Fitting an antibody to FlhD

A tryptophan, its broad aromatic ring set among the leucines and a valine of a helix, marked the site on Burkholderia FlhD, a flagellar transcriptional regulator. The binder was an antibody Fv, made of VH and VL chains. Every structure and binding effect described here was computed, not measured.

Target sequence: MAEQHDISDAIAEFNRSYLMLAKWLLLVNRGEATRQLGISEMTASRIASLTLAQIDHLATRGKLFCEFRDEFAPGCA

Starting design: VH: EVQLVESGAEVKKPGSSVKVSCKASGYTFTDYVMHWVRQAPGQGLEWMGGIIAIAGYGYYAQKFQGRVTITADESTSTAYMELSSLRSEDTAVYYCARGDDDNIFRLDVWGQGTTVTVSS VL: QSALTQPASVSGSLGQSVTISCTGTSSDVENLEFLSWYQQHPGKAPNLMIYETTRASGVSNRFSGSKSGNTASLTISGLQAEDEADYYCSSVNSNGRPVFGGGTKLTVL

Here is the predicted structure of the unmutated complex.
Amino acid sequence: MAEQHDISDAIAEFNRSYLMLAKWLLLVNRGEATRQLGISEMTASRIASLTLAQIDHLATRGKLFCEFRDEFAPGCA
Amino acid sequence: EVQLVESGAEVKKPGSSVKVSCKASGYTFTDYVMHWVRQAPGQGLEWMGGIIAIAGYGYYAQKFQGRVTITADESTSTAYMELSSLRSEDTAVYYCARGDDDNIFRLDVWGQGTTVTVSS
Amino acid sequence: QSALTQPASVSGSLGQSVTISCTGTSSDVENLEFLSWYQQHPGKAPNLMIYETTRASGVSNRFSGSKSGNTASLTISGLQAEDEADYYCSSVNSNGRPVFGGGTKLTVL
Repeated sequence: MAEQHDISDAIAEFNRSYLMLAKWLLLVNRGEATRQLGISEMTASRIASLTLAQIDHLATRGKLFCEFRDEFAPGCA
Repeated sequence: EVQLVESGAEVKKPGSSVKVSCKASGYTFTDYVMHWVRQAPGQGLEWMGGIIAIAGYGYYAQKFQGRVTITADESTSTAYMELSSLRSEDTAVYYCARGDDDNIFRLDVWGQGTTVTVSS
Repeated sequence: QSALTQPASVSGSLGQSVTISCTGTSSDVENLEFLSWYQQHPGKAPNLMIYETTRASGVSNRFSGSKSGNTASLTISGLQAEDEADYYCSSVNSNGRPVFGGGTKLTVL
């Protein structure tokens, strides 16, 4: 294990960017941001309250936080 | 050291536009939100709008919607505020201010202010 | 005309205490969300003093903030000459937009 996993690092960076953007959009336009992000009101409240330290911690969980919505999924089955 | 340095004073005629710059240093520009606040002579502070730098997403006070555009250039760590259709009542000092990293509405660092004078 | 009402001026003597109030007068700001206090000396940019009830870094413990109902208070104890300045409260309305109070001029006698 002499080198970090490139995919895992890429996912962590995407998760950080997603959470930062989501938090700030929810703070400046809660209703539209909740609708556009496709998240529940409970999730919106949780994200809006995250500190940067909490975002950093969550971003390194190794899995993507967001999912494609059904209208973007191939095969829709 | 965190600093916000604004462009120099401007004298403008009614009906023209002004674009004020705010160059940030000492922090990661895209990790923060930048705000613009003005103060007319002898008056209080008035929030105009802000920008989420990482997304280029500007948002504005209703009073200025349609006349103000706030942008950011990530490559130079510089935010811009452009106010169009200037009137004499737009004479003011224009400040940029950084929103804190935990709470973007906590304006923890301010530029020195740019005086814009609108006169015939 | 601000939704955050402050007295236009307050005064106090050296070494005394003063309190500056900030009241949210509309349903839009009555909860005083993201309340902050700024100090502005003449010809200078504003400086963050208090956010909620927490002092900003480097701010003297002579400054304290409190909030109850729709009213917030900034209290300055042990008044010094350099405390003479304008003080602004700010909050965020229900649309996520910052608003400032009209400001309070503090005179130190």

Numbering runs sequentially along each chain. Binder residues carry a VH or VL label, and unlabeled residues belong to FlhD.

In the starting model, VH Val33, VH Ile52, VH Ile54 and VH Ile104 gathered around that tryptophan, Trp24. VH Tyr57 lay against Leu25, VH Tyr59 against Val28, and VH Phe105 against Leu27 and Val28. VH Asp101 rested on Leu52, while VH Asp102 and VL Arg97 hydrogen-bonded to the backbone of Leu52 and Val28, respectively. This design was the first reference, meaning the best so far, on which each round built.

When VH Asp31Ile + VH Tyr57Phe + VH Tyr59Phe + VH Phe105Pro was modeled in round 1, the complex was destabilized, and the reference stayed. The changes removed a charge from CDR-H1, two hydroxyls from CDR-H2 and the CDR-H3 ring covering Leu27 and Val28. The variant had no reliable placement, so the cause remained open.

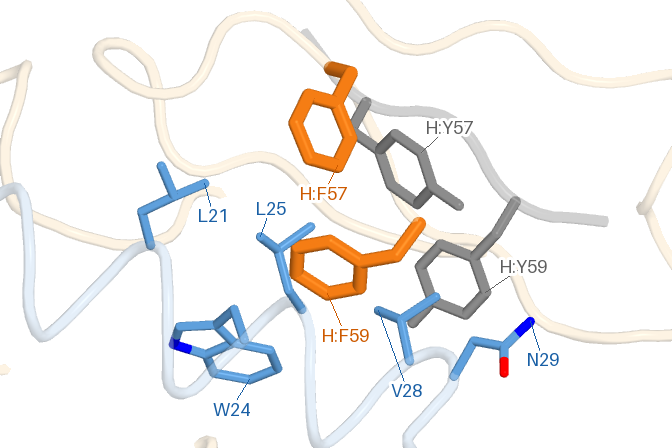
VH Tyr57Phe and VH Tyr59Phe near Leu25, Val28 and Asn29, with old side chains gray, new ones orange and target residues blue. In every panel, a dashed line is a polar contact in that particular model; the text follows the consensus of the predictions, so the two can differ.

In round 2, adding VH Thr30Met + VH Tyr32Trp + VH Ile104Val + VH Phe105Trp was expected to weaken binding, and the set was dropped. Two residues that had grazed Trp24 grew, as did the ring on Leu27 and Val28, while the isoleucine against Trp24 and Leu27 shrank. The new contacts could not be established.

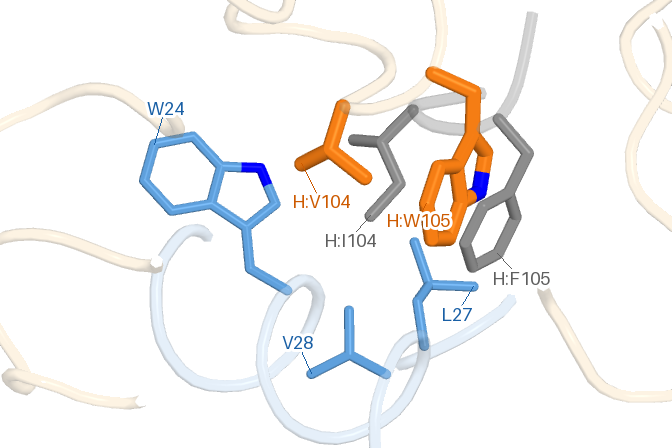
VH Ile104Val and VH Phe105Trp beside Trp24, Leu27 and Val28.

Modeling in round 3 suggested that VH Asp31Trp + VH Tyr32Val + VH Ile52Trp + VL Phe34Trp loosened binding, so the reference held. VH Ile52 had fitted against Trp24 and Leu25, and the other three had made only glancing contact. Three new tryptophans may have crowded the site, though the geometry was too uncertain to tell.

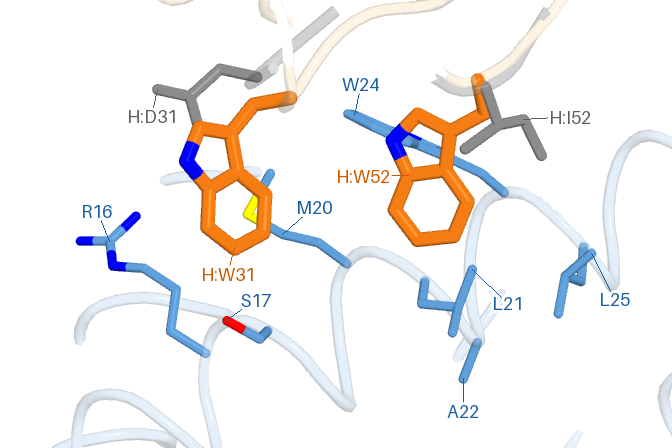
VH Ile52Trp and VH Asp31Trp laid onto the reference pose, near Arg16, Met20, Trp24 and Leu25.

For VH Asp31Trp + VH Tyr32Ile + VH Val33Phe + VL Arg97Glu, in round 4, the predicted interface was far worse, and the set was discarded. No dependable pose emerged. Phenylalanine may have been too large where valine had met Trp24, and a glutamate side chain cannot donate arginine's hydrogen bond to the Val28 backbone.

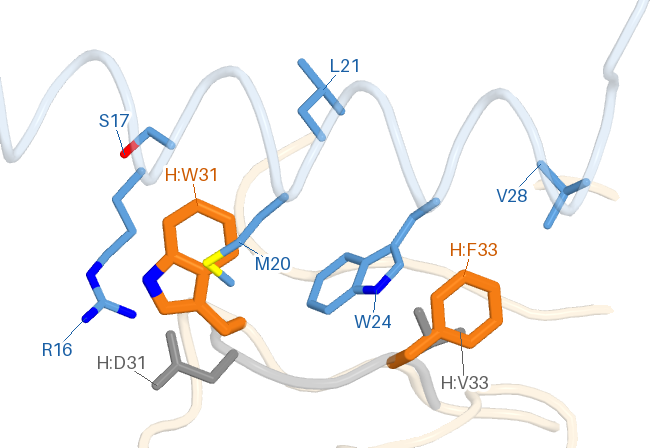
VH Asp31Trp and VH Val33Phe laid onto the reference pose, near Arg16, Met20 and Trp24.

With VH Tyr32His in round 5, the modeled complex was stabilized, and this design became the reference. Histidine put a smaller, more polar ring in CDR-H1, but it only brushed Trp24, just as tyrosine had. The contacts did not explain the gain.

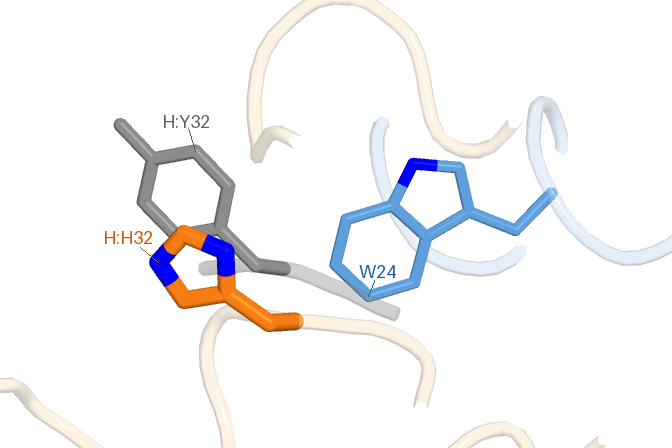
VH Tyr32His next to Trp24.

Round 6 added VH Asp101Pro, which was predicted to tighten binding and was kept. In the current reference, this CDR-H3 aspartate only skimmed Met20, Trp24 and Leu52. Proline made a hydrogen bond to Trp24 through its own backbone, and neighboring VH Asp102 gained a salt bridge with Lys23 and contact with Thr51. Because proline restricts backbone motion, it may have held the loop in a shape that suited the site.

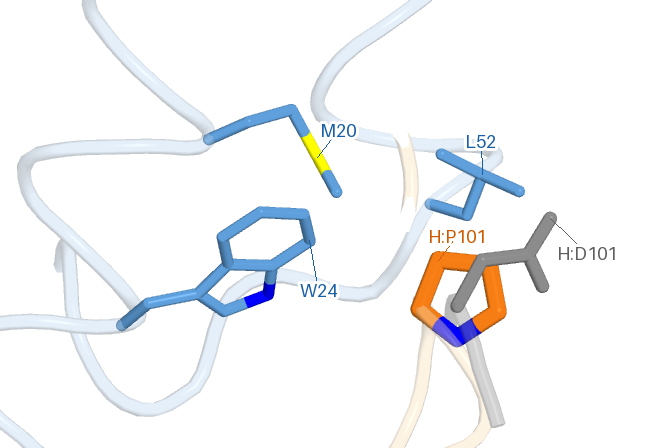
VH Asp101Pro among Met20, Trp24 and Leu52.

The round 7 model suggested that VH Asp31Leu + VH Ile52Val + VH Pro101Met + VL Arg97Val loosened binding greatly, and none was retained. The set gave up the proline bonded to Trp24 and the arginine bonded to Val28, and shortened the side chain against Trp24 and Leu25. Any of these could have mattered, and the binder could not be placed with confidence.

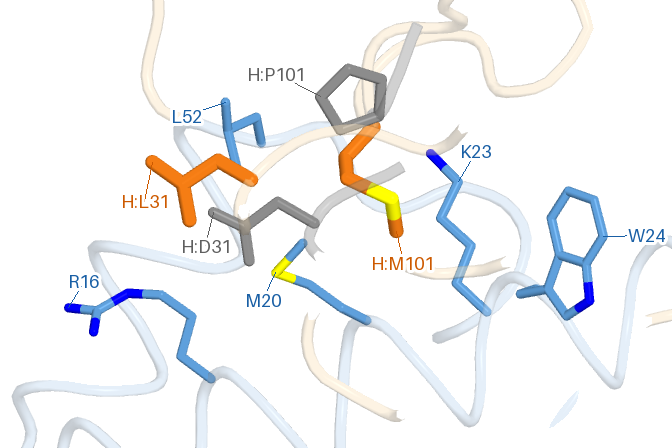
VH Pro101Met and VH Asp31Leu with Arg16, Trp24 and Leu52.

For VH Ile54Leu + VH Ile104Pro + VL Phe34Tyr, in round 8, the computed interface was better than the reference's, and all three were carried forward. VH Ile54 had by then only grazed Leu21, whereas leucine, which branches farther from the backbone, settled against Ser17, Leu21 and Trp24. VH Pro104 preserved the contacts with Trp24 and Leu27, and VL Tyr34 stayed at the fringe of Leu27. VH Asp102 lost its salt bridge to Lys23. The leucine's fit plausibly helped, but it was not tested alone.

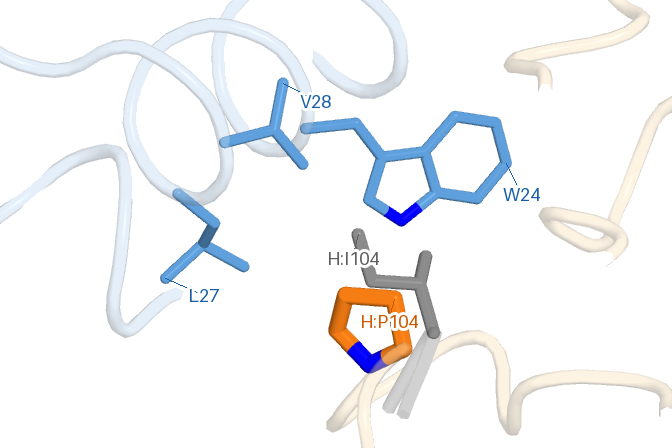
VH Ile104Pro beside Trp24, Leu27 and Val28.

When VH Thr30Asp + VH Pro104Asn + VH Phe105Tyr + VL Arg97Lys was modeled in round 9, the complex was strongly destabilized, and the reference stood. VH Asp30 remained marginal, and polar VH Asn104 hardly met the hydrophobic surface that proline had covered. VH Tyr105 gained a hydrogen bond to the Leu27 backbone but left Val28, and VL Lys97 found no lasting contact despite keeping the charge. Elsewhere, VH Ala55 came off Leu21, and the hydrogen bonds linking VH Tyr57 to Asn29 and VH Pro101 to Trp24 disappeared, suggesting a wider disturbance.

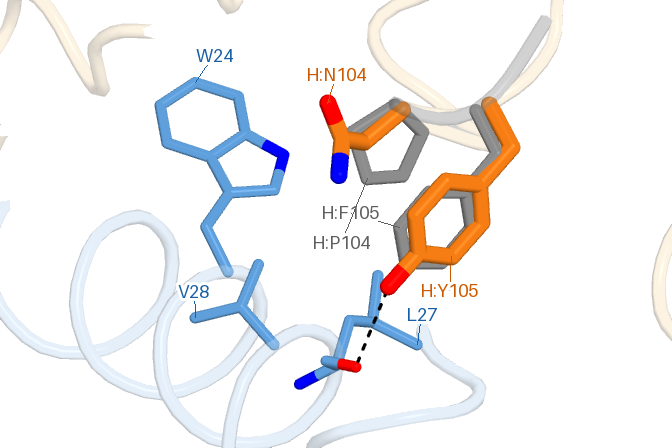
VH Phe105Tyr and VH Pro104Asn with Trp24, Leu27 and Val28.

In round 10, adding VH Tyr59Val + VH Pro101Trp + VH Asp102Leu + VL Gly96Ala was expected to make binding much weaker, and the set was rejected. It replaced the ring against Val28 and the CDR-H3 pair that had hydrogen-bonded to Lys23, Trp24 and Leu52. Losing that polar network was a plausible cause, though no trustworthy structure showed it.

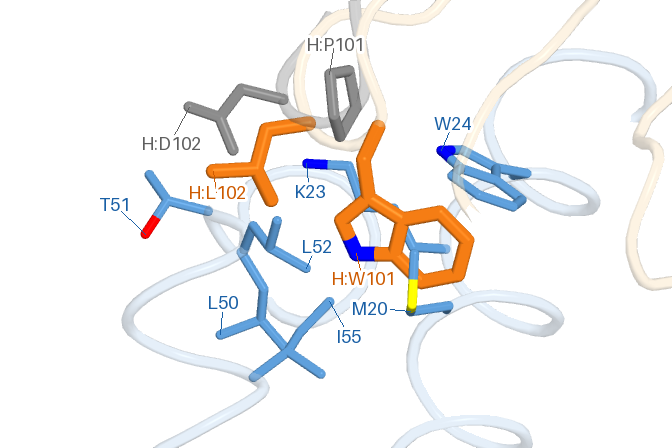
VH Asp102Leu and VH Pro101Trp laid onto the reference pose, near Lys23, Trp24, Thr51 and Leu52.

Modeling in round 11 suggested that VH Asp31Gly + VH Leu54Trp + VL Tyr34Leu + VL Asn95Leu loosened binding sharply, leaving the reference in place. There, VH Asp31 formed a salt bridge with Arg16 and leaned on Met20, work that glycine has no side chain to do. Tryptophan may also have overfilled the space by Ser17, Leu21 and Trp24. The variant's own contacts were unresolved.

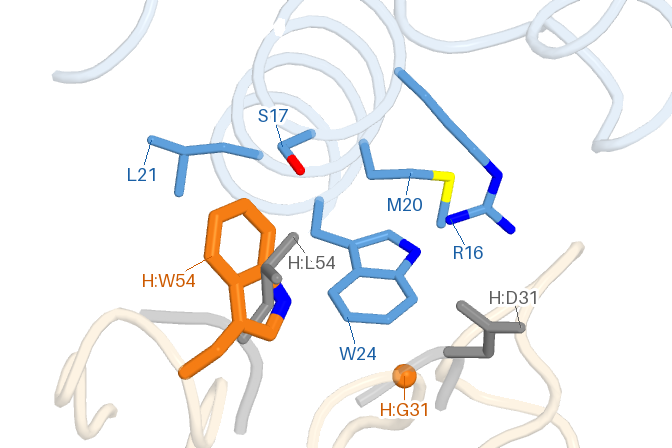
VH Leu54Trp and VH Asp31Gly near Arg16, Ser17, Met20, Leu21 and Trp24.

For VH Ala53Ile + VH Ala55Gly + VH Leu107Met + VL Glu33Lys, in round 12, the predicted interface was better, making this the new reference. None of the new residues touched FlhD consistently, and glycine gave up alanine's contact with Leu21. An indirect effect on loop shape was possible, but the contacts offered no explanation.

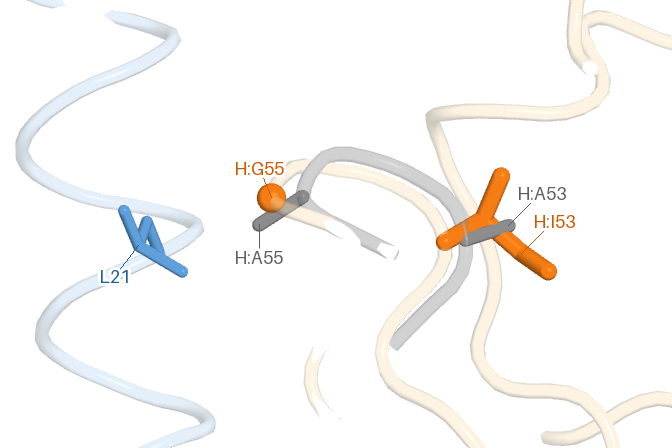
VH Ala55Gly and VH Ala53Ile shown with Leu21.

When VH Tyr57Val was modeled in round 13, the complex was destabilized, so tyrosine stayed. From CDR-H2 it had spanned Leu25 and Val28 and hydrogen-bonded to Asn29. Valine kept only Leu25, apparently lacking both the reach and the polar tip for the rest.

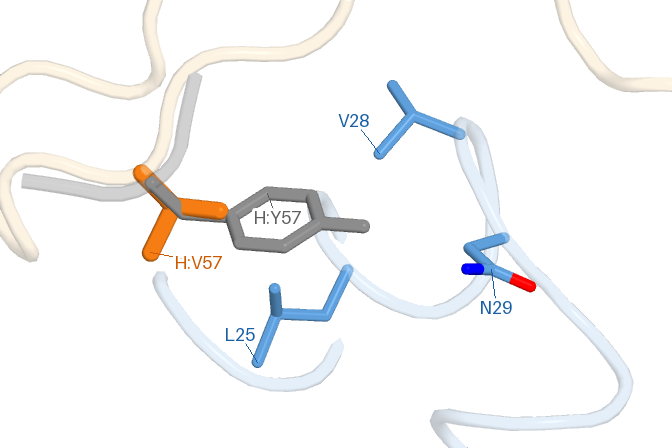
VH Tyr57Val beside Leu25, Val28 and Asn29.

Adding VH Phe105Trp in round 14 was expected to leave binding about the same, and phenylalanine was retained. The larger ring still lay against Leu27 but no longer against Val28. This CDR-H3 position seemed to tolerate the extra aromatic bulk without profiting from it.

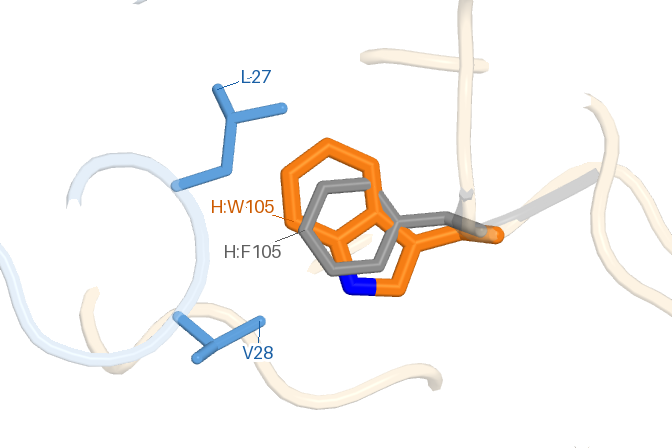
VH Phe105Trp with Leu27 and Val28.

The round 15 model suggested that VH Tyr57Thr + VH Pro101Tyr + VL Tyr34Trp + VL Arg97Tyr loosened binding severely, and the changes were set aside. The hydrogen-bond partners of Asn29, Trp24 and Val28 were all replaced at once. That may have been costly, but the variant settled into no clear arrangement.

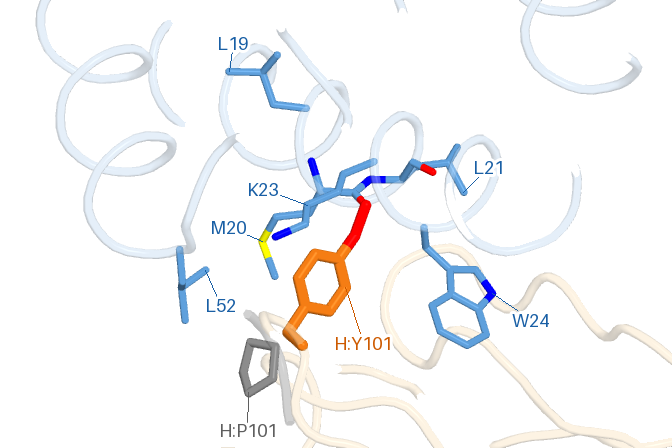
VH Pro101Tyr among Met20, Lys23, Trp24 and Leu52.

For VH Asp102Val, in round 16, the computed interface was worse, and aspartate remained. Valine kept the hydrogen bond between its own backbone and Lys23, but lost contact with Thr51 and exchanged the hydrogen bond to the Leu52 backbone for nonpolar contact. VH Leu54 also slipped off Leu21. Hydrophobic contact here seemed a poor substitute for the polar bond.

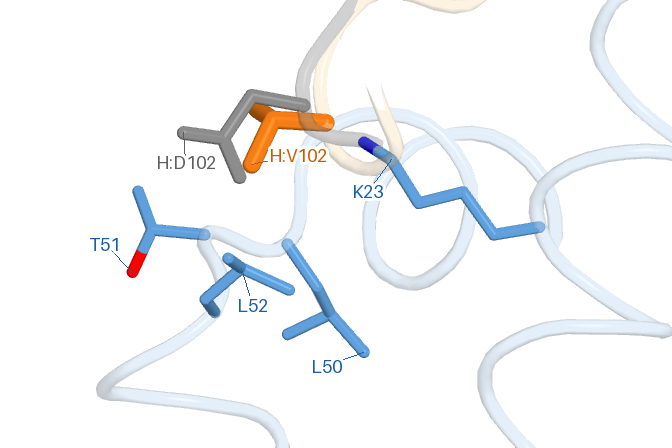
VH Asp102Val near Lys23, Thr51 and Leu52.

When VH Asp102Leu was modeled in round 17, the complex was greatly destabilized, and the change was not kept. Leucine rested against Thr51 and Leu52 but made neither of aspartate's hydrogen bonds. VH Asp31 lost its salt bridge to Arg16, VH Leu54 left Leu21, and VH Pro101 left Leu52. Like valine, leucine has no side-chain acceptor, and its greater bulk may have displaced the surrounding loops.

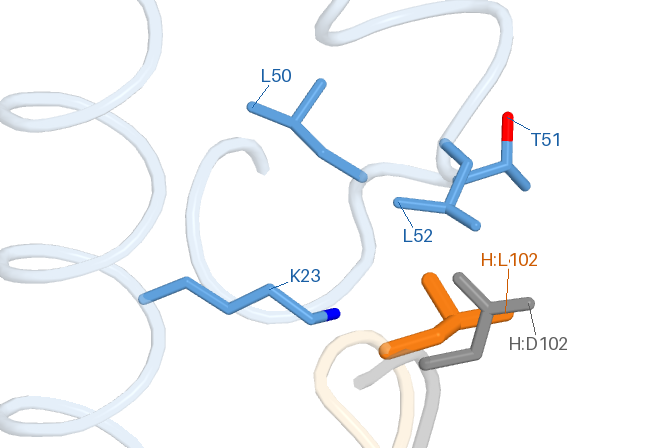
VH Asp102Leu near Lys23, Leu50, Thr51 and Leu52.

The best design overall was the one from round 12, predicted to bind far better than the start, with moderate confidence in its modeled interface. It carried Tyr32His + Ala53Ile + Ile54Leu + Ala55Gly + Asp101Pro + Ile104Pro + Leu107Met in VH, and Glu33Lys + Phe34Tyr in VL.

Final design: VH: EVQLVESGAEVKKPGSSVKVSCKASGYTFTDHVMHWVRQAPGQGLEWMGGIIILGGYGYYAQKFQGRVTITADESTSTAYMELSSLRSEDTAVYYCARGDPDNPFRMDVWGQGTTVTVSS VL: QSALTQPASVSGSLGQSVTISCTGTSSDVENLKYLSWYQQHPGKAPNLMIYETTRASGVSNRFSGSKSGNTASLTISGLQAEDEADYYCSSVNSNGRPVFGGGTKLTVL

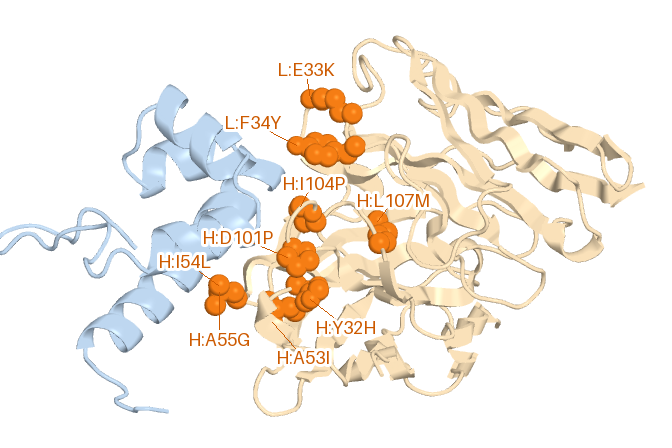
The whole final complex, with FlhD pale blue, the binder pale orange and side chains that differ from the start as orange spheres.

The predictions favored medium or small nonpolar side chains around Trp24, supplied by VH Val33, VH Ile52, VH Leu54 and VH Pro104. Aromatic rings covered the helix farther along: VH Tyr57 reached Leu25, Val28 and Asn29, VH Tyr59 met Val28, and either phenylalanine or tryptophan served at VH 105 against Leu27. In CDR-H3, single changes supported proline at VH 101 and aspartate at VH 102, which together hydrogen-bonded to Lys23, Trp24 and Leu52. The best model also paired VH Asp31 with Arg16 and VL Arg97 with the Val28 backbone, although neither position was tested alone.

The predictions argued most directly against valine or leucine at VH 102 and against shortening VH Tyr57 to valine. Sets that put bulky rings around Trp24 or replaced several hydrogen-bonding residues also fared poorly, though the blame could not be assigned to individual changes.